User: The target is a cupin from Campylobacterales.

Target sequence: MEVISWNASSEAFASQKVQIQELAQNAASKEIQIIMPKDALMKEHKAPFAISVQVLSGRIWFEVGGERVEMGALDMVCLDANVAHSLGGLADSILRLSLAKADDTKRINAVLGK

Starting nanobody, numbered sequentially along the chain: QVQLQESGGGLVQAGGSLRLSCAASGSIAGINRTTWYRQAPGKQREWVATMFRNTPPNYASSVEGRFTLSRDNAKNTVYLQMNSLKPEDTAVYYCNLIRRRDEYWGQGTQVTVSS

A model of the two together, with the target as the first chain:
Amino acid sequence: MEVISWNASSEAFASQKVQIQELAQNAASKEIQIIMPKDALMKEHKAPFAISVQVLSGRIWFEVGGERVEMGALDMVCLDANVAHSLGGLADSILRLSLAKADDTKRINAVLGK
Amino acid sequence: QVQLQESGGGLVQAGGSLRLSCAASGSIAGINRTTWYRQAPGKQREWVATMFRNTPPNYASSVEGRFTLSRDNAKNTVYLQMNSLKPEDTAVYYCNLIRRRDEYWGQGTQVTVSS
Repeated sequence: MEVISWNASSEAFASQKVQIQELAQNAASKEIQIIMPKDALMKEHKAPFAISVQVLSGRIWFEVGGERVEMGALDMVCLDANVAHSLGGLADSILRLSLAKADDTKRINAVLGK
Repeated sequence: QVQLQESGGGLVQAGGSLRLSCAASGSIAGINRTTWYRQAPGKQREWVATMFRNTPPNYASSVEGRFTLSRDNAKNTVYLQMNSLKPEDTAVYYCNLIRRRDEYWGQGTQVTVSS
């Protein structure tokens, strides 16, 4: 058994760009860290499988269907497959994105313009 | 305590290659996250590449396809292979390792790419 800590260097936010990193997986899920600097944007997109997004630290806005909410530390949203959403940083934030095992982490790079 | 020392920097012509090393004074087997950053004079520190355990490394778009991050646990060393170097790659390169909540930094190594 190995404990995974979701902390990141404060220097990760200096680039002012969203970064993703897979930190863990098991038979059911992939666990992706999102480093979301203040004012950074993940433009509207959708996932082919159900997802959840949790704020571990910081504060973000999150939008579905024209409804925008603010989320702070420990807040989480769960979305079914193919629900369009967008999000952005209100402060430097660390997020947990849980993907289905069958989901492809590379699709998130397209959202980031990679 | 883990102490880090980068090496392998230097002066190289555009199109050339360098391999940076980050040697740890102790075991890196428990290191979860390995990141290279760089900082050019007068600019903010820039993320270059990250490796987390058994996952493929992730790269900044400016270096993807040219740089390769790897590590050798037996040698307690992390590497950054830099190919097809460009003048904009000129910077001080820093190695950053994280074990759970412990963070370690090297002192940096200068890379200078001349045109």

All structures and binding effects here are computed, not measured.

The binder's R53, in CDR2, packs against the target's E2, forms a salt bridge with it and hydrogen-bonds to the backbone of V3. Is R53L likely to harm binding?

Reply: Yes, likely very harmful. The mutant has no reliable modelled pose. Leucine offers neither charge nor side-chain hydrogen bonds, which probably matter beside the acidic E2.

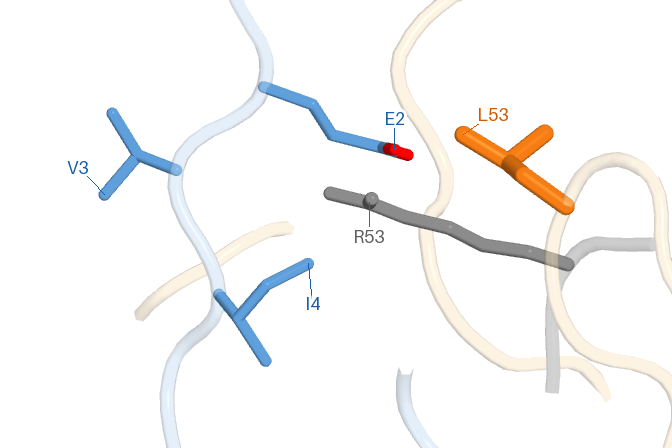
R53L near the target's E2, V3 and I4, with the old side chain gray, the new one orange and target residues blue. Throughout, dashed lines are the polar contacts of just the one model drawn; the discussion ignores those that don't recur across predictions.

User: The binder's R33, in CDR1, hydrogen-bonds to the target's Q33, while F52, in CDR2, rests on I4, Q21 and L23. True or false: R33K with F52I weakens binding.

Reply: True, predicted binding is weaker, and the placement is uncertain. Lysine has fewer hydrogen-bond donors and isoleucine lacks a flat ring, so either could be responsible.

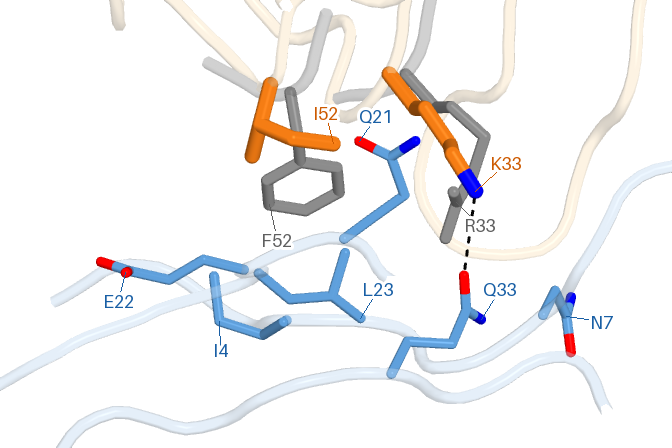
R33K and F52I with the target's I4, Q21, L23 and Q33.

User: R33N alters the same partner of Q33, and E103Y replaces a CDR3 glutamate that packs and hydrogen-bonds with the target's S9. Does the pair improve on the current lead?

Reply: No, predicted binding declines sharply, with no dependable pose. Asparagine may fall short of Q33, or tyrosine may crowd S9.

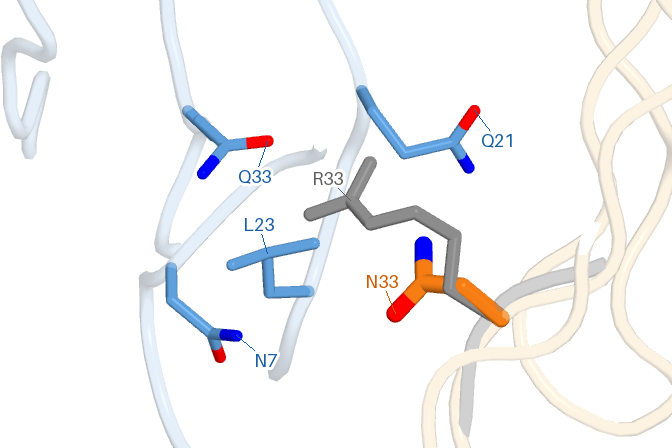
R33N, laid onto the earlier design's pose, near the target's N7 and Q33.

User: The binder's N96, in CDR3, only grazes the target's S9. Is N96F affinity-enhancing, affinity-reducing or affinity-neutral?

Reply: Strongly affinity-reducing, by prediction. No clear binding arrangement emerges. So faint a contact does not explain the loss, though there may be too little room for a ring.

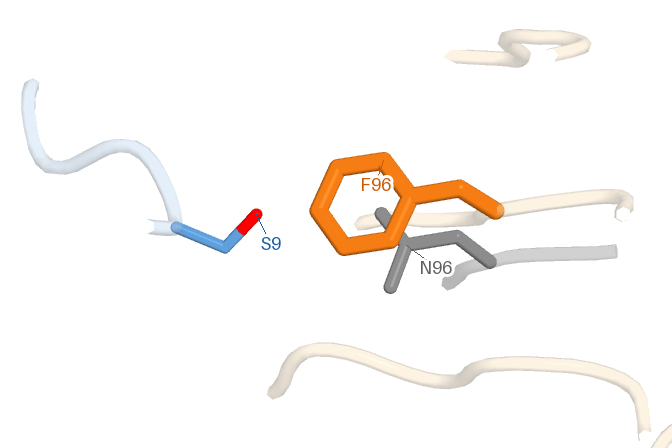
N96F beside the target's S9.

User: R33G removes the side chain that reaches Q33, and N58D alters a CDR2 residue that hydrogen-bonds to the target's Q21. Is this an upgrade?

Reply: No, a large predicted downgrade, without a trustworthy pose. Glycine cannot replace arginine's bond, and aspartate swaps a hydrogen-bond donor for negative charge. Their effects cannot be separated here.

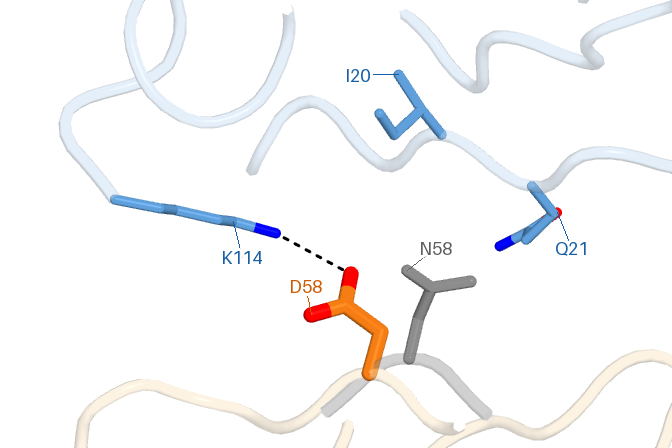
N58D with the target's I20, Q21 and K114.

User: The binder's T50, in CDR2, sits against Q21, and R53 engages E2 and V3. Is T50E with R53Y likely to be harmful?

Reply: Yes, likely very harmful, and the modelled complex is unreliable. Tyrosine cannot form the salt bridge, while glutamate may fit poorly against Q21. Both could contribute.

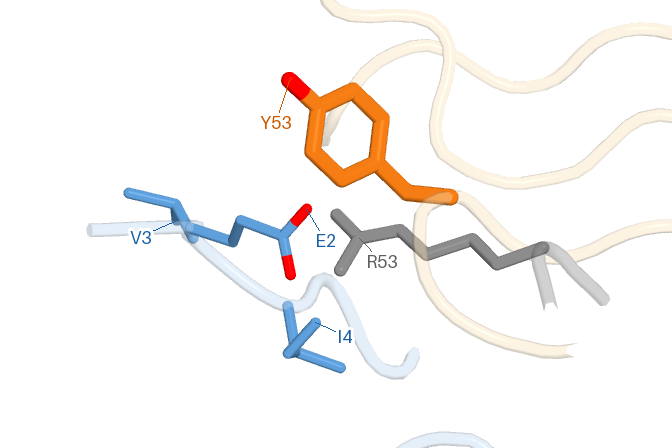
R53Y with the target's E2, V3 and I4.

User: True or false: R53N alone, at that same contact with E2 and V3, weakens binding.

Reply: True, it is predicted to weaken, though less than with leucine. The pose remains uncertain. Asparagine is polar but short and neutral, suggesting that polarity cannot substitute for arginine's reach and charge.

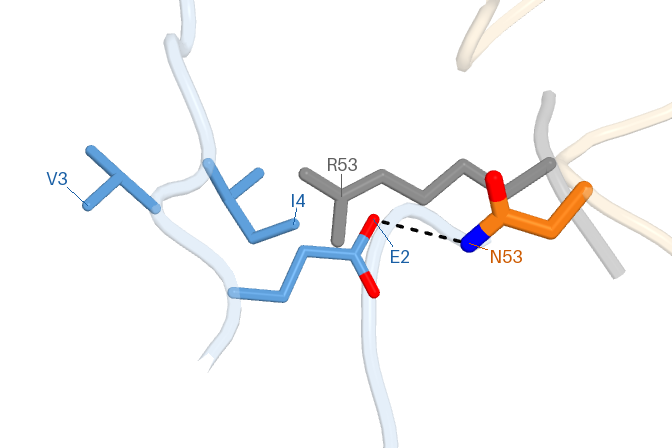
R53N with the target's E2, V3 and I4.

User: The binder's N32, in CDR1, just brushes the target's V3. Does N32R bind better than the current lead?

Reply: No, predicted binding declines, and the nanobody cannot be placed with confidence. The contacts give no clear reason, but extra positive charge near E2 is apparently not enough to help.

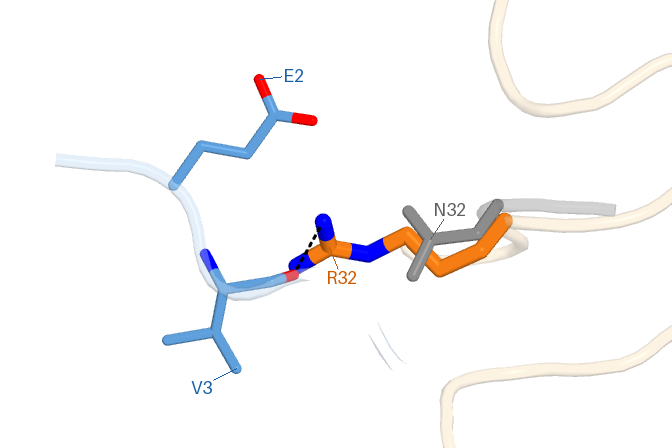
N32R near the target's E2 and V3.

User: F52 lies on I4, Q21 and L23. The binder's T55, also in CDR2, hydrogen-bonds to Q21 and touches E22. How would you categorise F52Y with T55V?

Reply: Affinity-reducing in the predictions, with no convincing pose. Valine loses threonine's hydroxyl without adding surface, which may be costly, although tyrosine's own effect is not isolated.

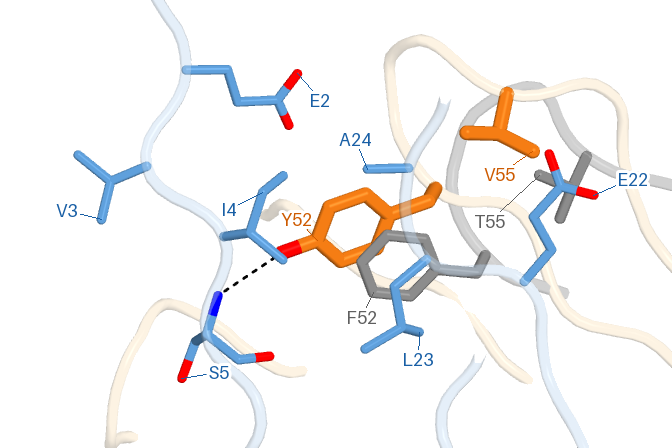
F52Y and T55V with the target's I4, S5, E22 and L23.

User: F52L replaces the ring on I4, Q21 and L23, and R53G strips the side chain from E2 and V3. Is that an upgrade?

Reply: No, a steep predicted downgrade. The pose is unresolved. Losing R53 is already costly in single changes, so this says little about leucine at 52.

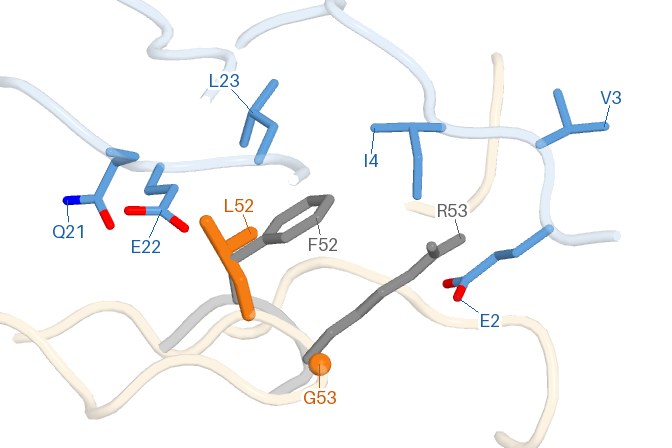
F52L and R53G with the target's E2, V3, I4, Q21 and L23.

User: Is R33D, changing only the residue that bonds to the target's Q33, likely to be harmful?

Reply: Yes, likely very harmful, leaving no credible pose. Aspartate shortens the side chain and reverses its charge. This isolates position 33 and suggests that arginine's length, charge or hydrogen-bond donors matter.

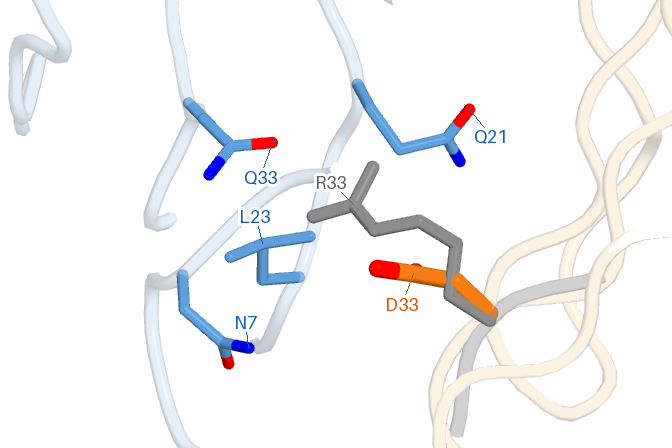
R33D, laid onto the earlier design's pose, near the target's N7 and Q33.

User: Take F52, on I4, Q21 and L23, and T55, on Q21 and E22, again. True or false: F52Y with T55F weakens binding.

Reply: False, predicted binding is stronger, and this mutant becomes the current lead. Y52 keeps Q21 and L23, trading the I4 contact for a hydrogen bond to the backbone of S5. F55 gives up the bond to Q21 but spreads across E22, L23, A24 and Q25. The backbone of the binder's W47 also gains a hydrogen bond to S15.

This mutant differs from F52Y with T55V only at 55, so phenylalanine accounts for the gap between them, probably by covering more of the target's strand. Whether Y52 itself helps remains open.

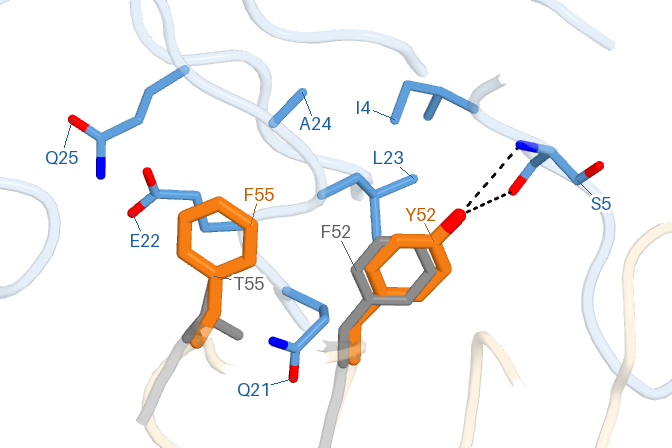
F52Y and T55F with the target's I4, S5 and Q21 through Q25.

User: The binder's Y52 now touches Q21 and L23 and bonds to the S5 backbone. Does Y52R improve on the current lead?

Reply: No, predicted binding falls steeply and the pose becomes doubtful. A flexible, charged side chain probably suits the surface around L23 less well than a ring.

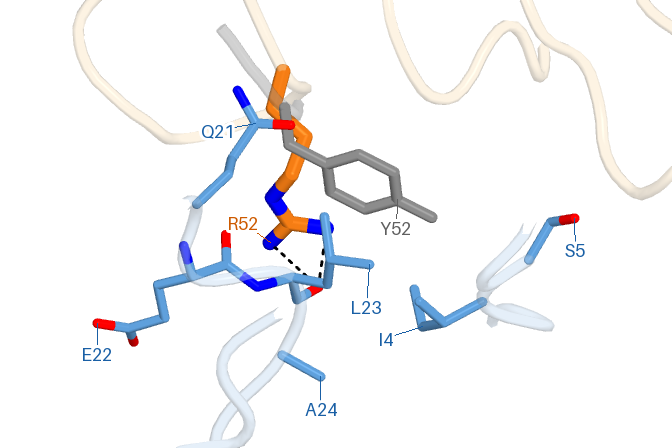
Y52R with the target's I4, S5, Q21 and L23.

User: The binder's Y59, in CDR2, hydrogen-bonds through its backbone to the target's K114. Which category does Y59D fall into?

Reply: Affinity-enhancing, as modelled, so it joins the current lead. D59 keeps the backbone bond and adds a salt bridge to K114. Nearby, the binder's N58 trades its bond to Q21 for bonds to N109 and K114, while the backbone of P56 picks up Q21. The likely benefit is charge pairing with the lysine, perhaps aided by this rearrangement.

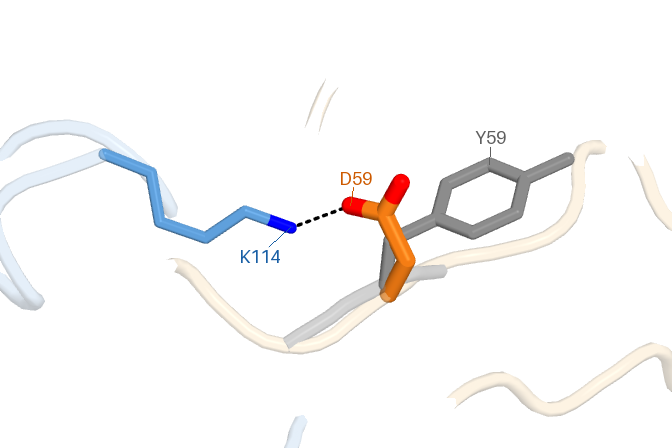
Y59D beside the target's K114.

User: The binder's I98, in CDR3, packs against the target's A8. Is I98H an upgrade?

Reply: Yes, a predicted upgrade, and it is carried forward. H98 packs against S9 instead, where a polar ring may suit the serine. However, R53 loses its salt bridge to E2 and its bond to the V3 backbone, so the contacts do not fully explain the gain.

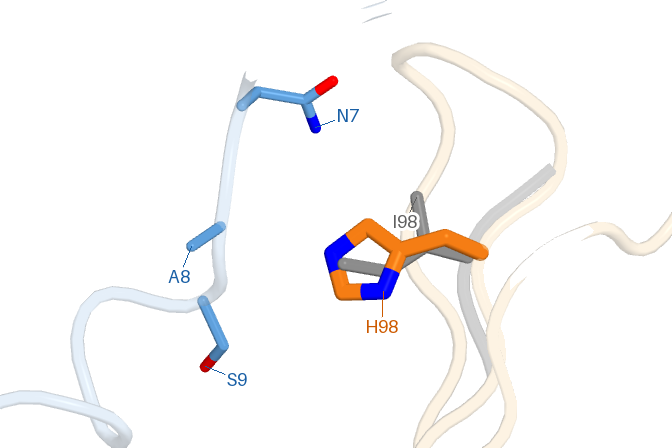
I98H with the target's N7, A8 and S9.

User: In the current lead, Y52 rests on Q21 and L23 without the S5 bond. Is Y52R likely to be harmful in this setting?

Reply: Yes, again likely very harmful, with no settled pose. With no S5 bond to lose, the drop points toward the ring's packing or a poor fit for arginine.

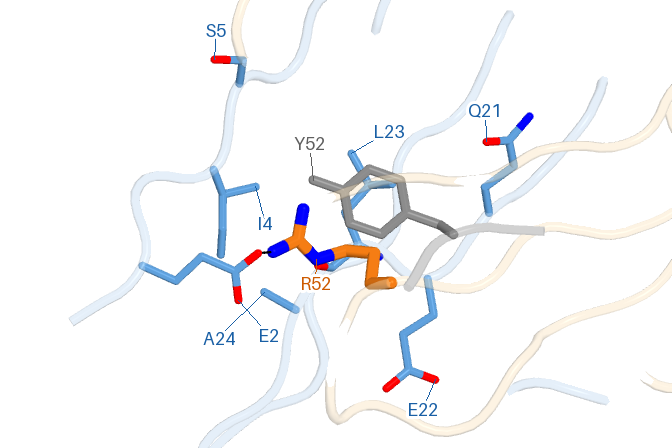
Y52R with the target's I4, S5, Q21 and L23.

User: The binder's F55 covers E22 through Q25. True or false: F55I weakens binding.

Reply: True, predicted binding is weaker, so F55 stays. Isoleucine reaches only E22 and L23, and the W47 bond to S15 and P56 bond to Q21 disappear. Y52 regains I4 and S5, and R33 bonds to the N7 backbone, but these apparently do not compensate. As with valine, a smaller branched side chain seems to cover too little of the strand.

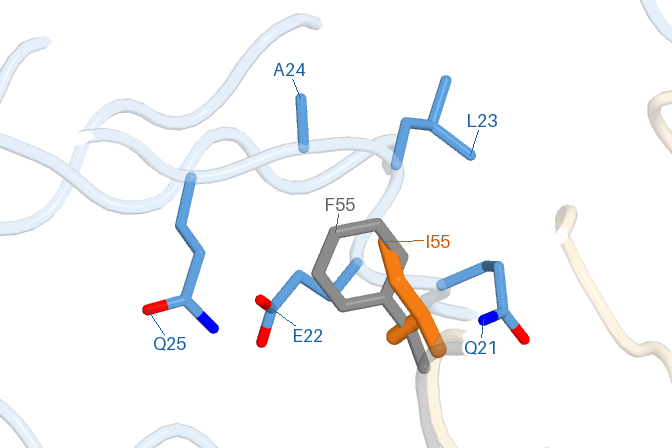
F55I with the target's Q21 through Q25.

User: Which design comes out best, and what does this target want?

Reply: The best carries F52Y, T55F, Y59D and I98H. It is predicted to bind far better than the start, with moderate confidence in the modelled interface.

Final sequence: QVQLQESGGGLVQAGGSLRLSCAASGSIAGINRTTWYRQAPGKQREWVATMYRNFPPNDASSVEGRFTLSRDNAKNTVYLQMNSLKPEDTAVYYCNLHRRRDEYWGQGTQVTVSS

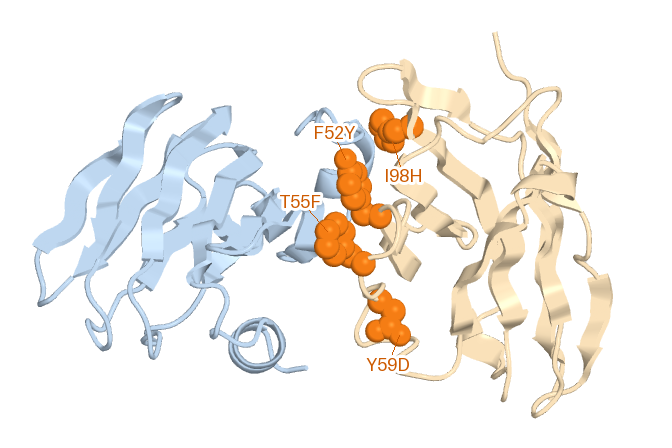
The final complex, with the target pale blue, the binder pale orange and side chains that differ from the start as orange spheres.

The predictions favor aromatic rings at binder positions 52 and 55, lying along the target's Q21 to Q25 strand. They also favor aspartate at 59 to pair with K114, supported by N58, and histidine at 98 against S9.

They favor keeping arginine at 33, bonded to the target's Q33, and at 53, against E2. Every mutant replacing either fares worse, although R53 ends up bonding to the L23 backbone without its salt bridge, so that bridge may not be essential. The binder's framework residues Y37, R45 and W105 pack around the target's E11, and R100 holds V3, S5 and N7, but these positions are untested.

The predictions disfavor arginine at 52 and smaller branched side chains at 55. They also disfavor phenylalanine at 96 and arginine at 32, where the original residues hardly meet the target yet are costly to replace in these ways.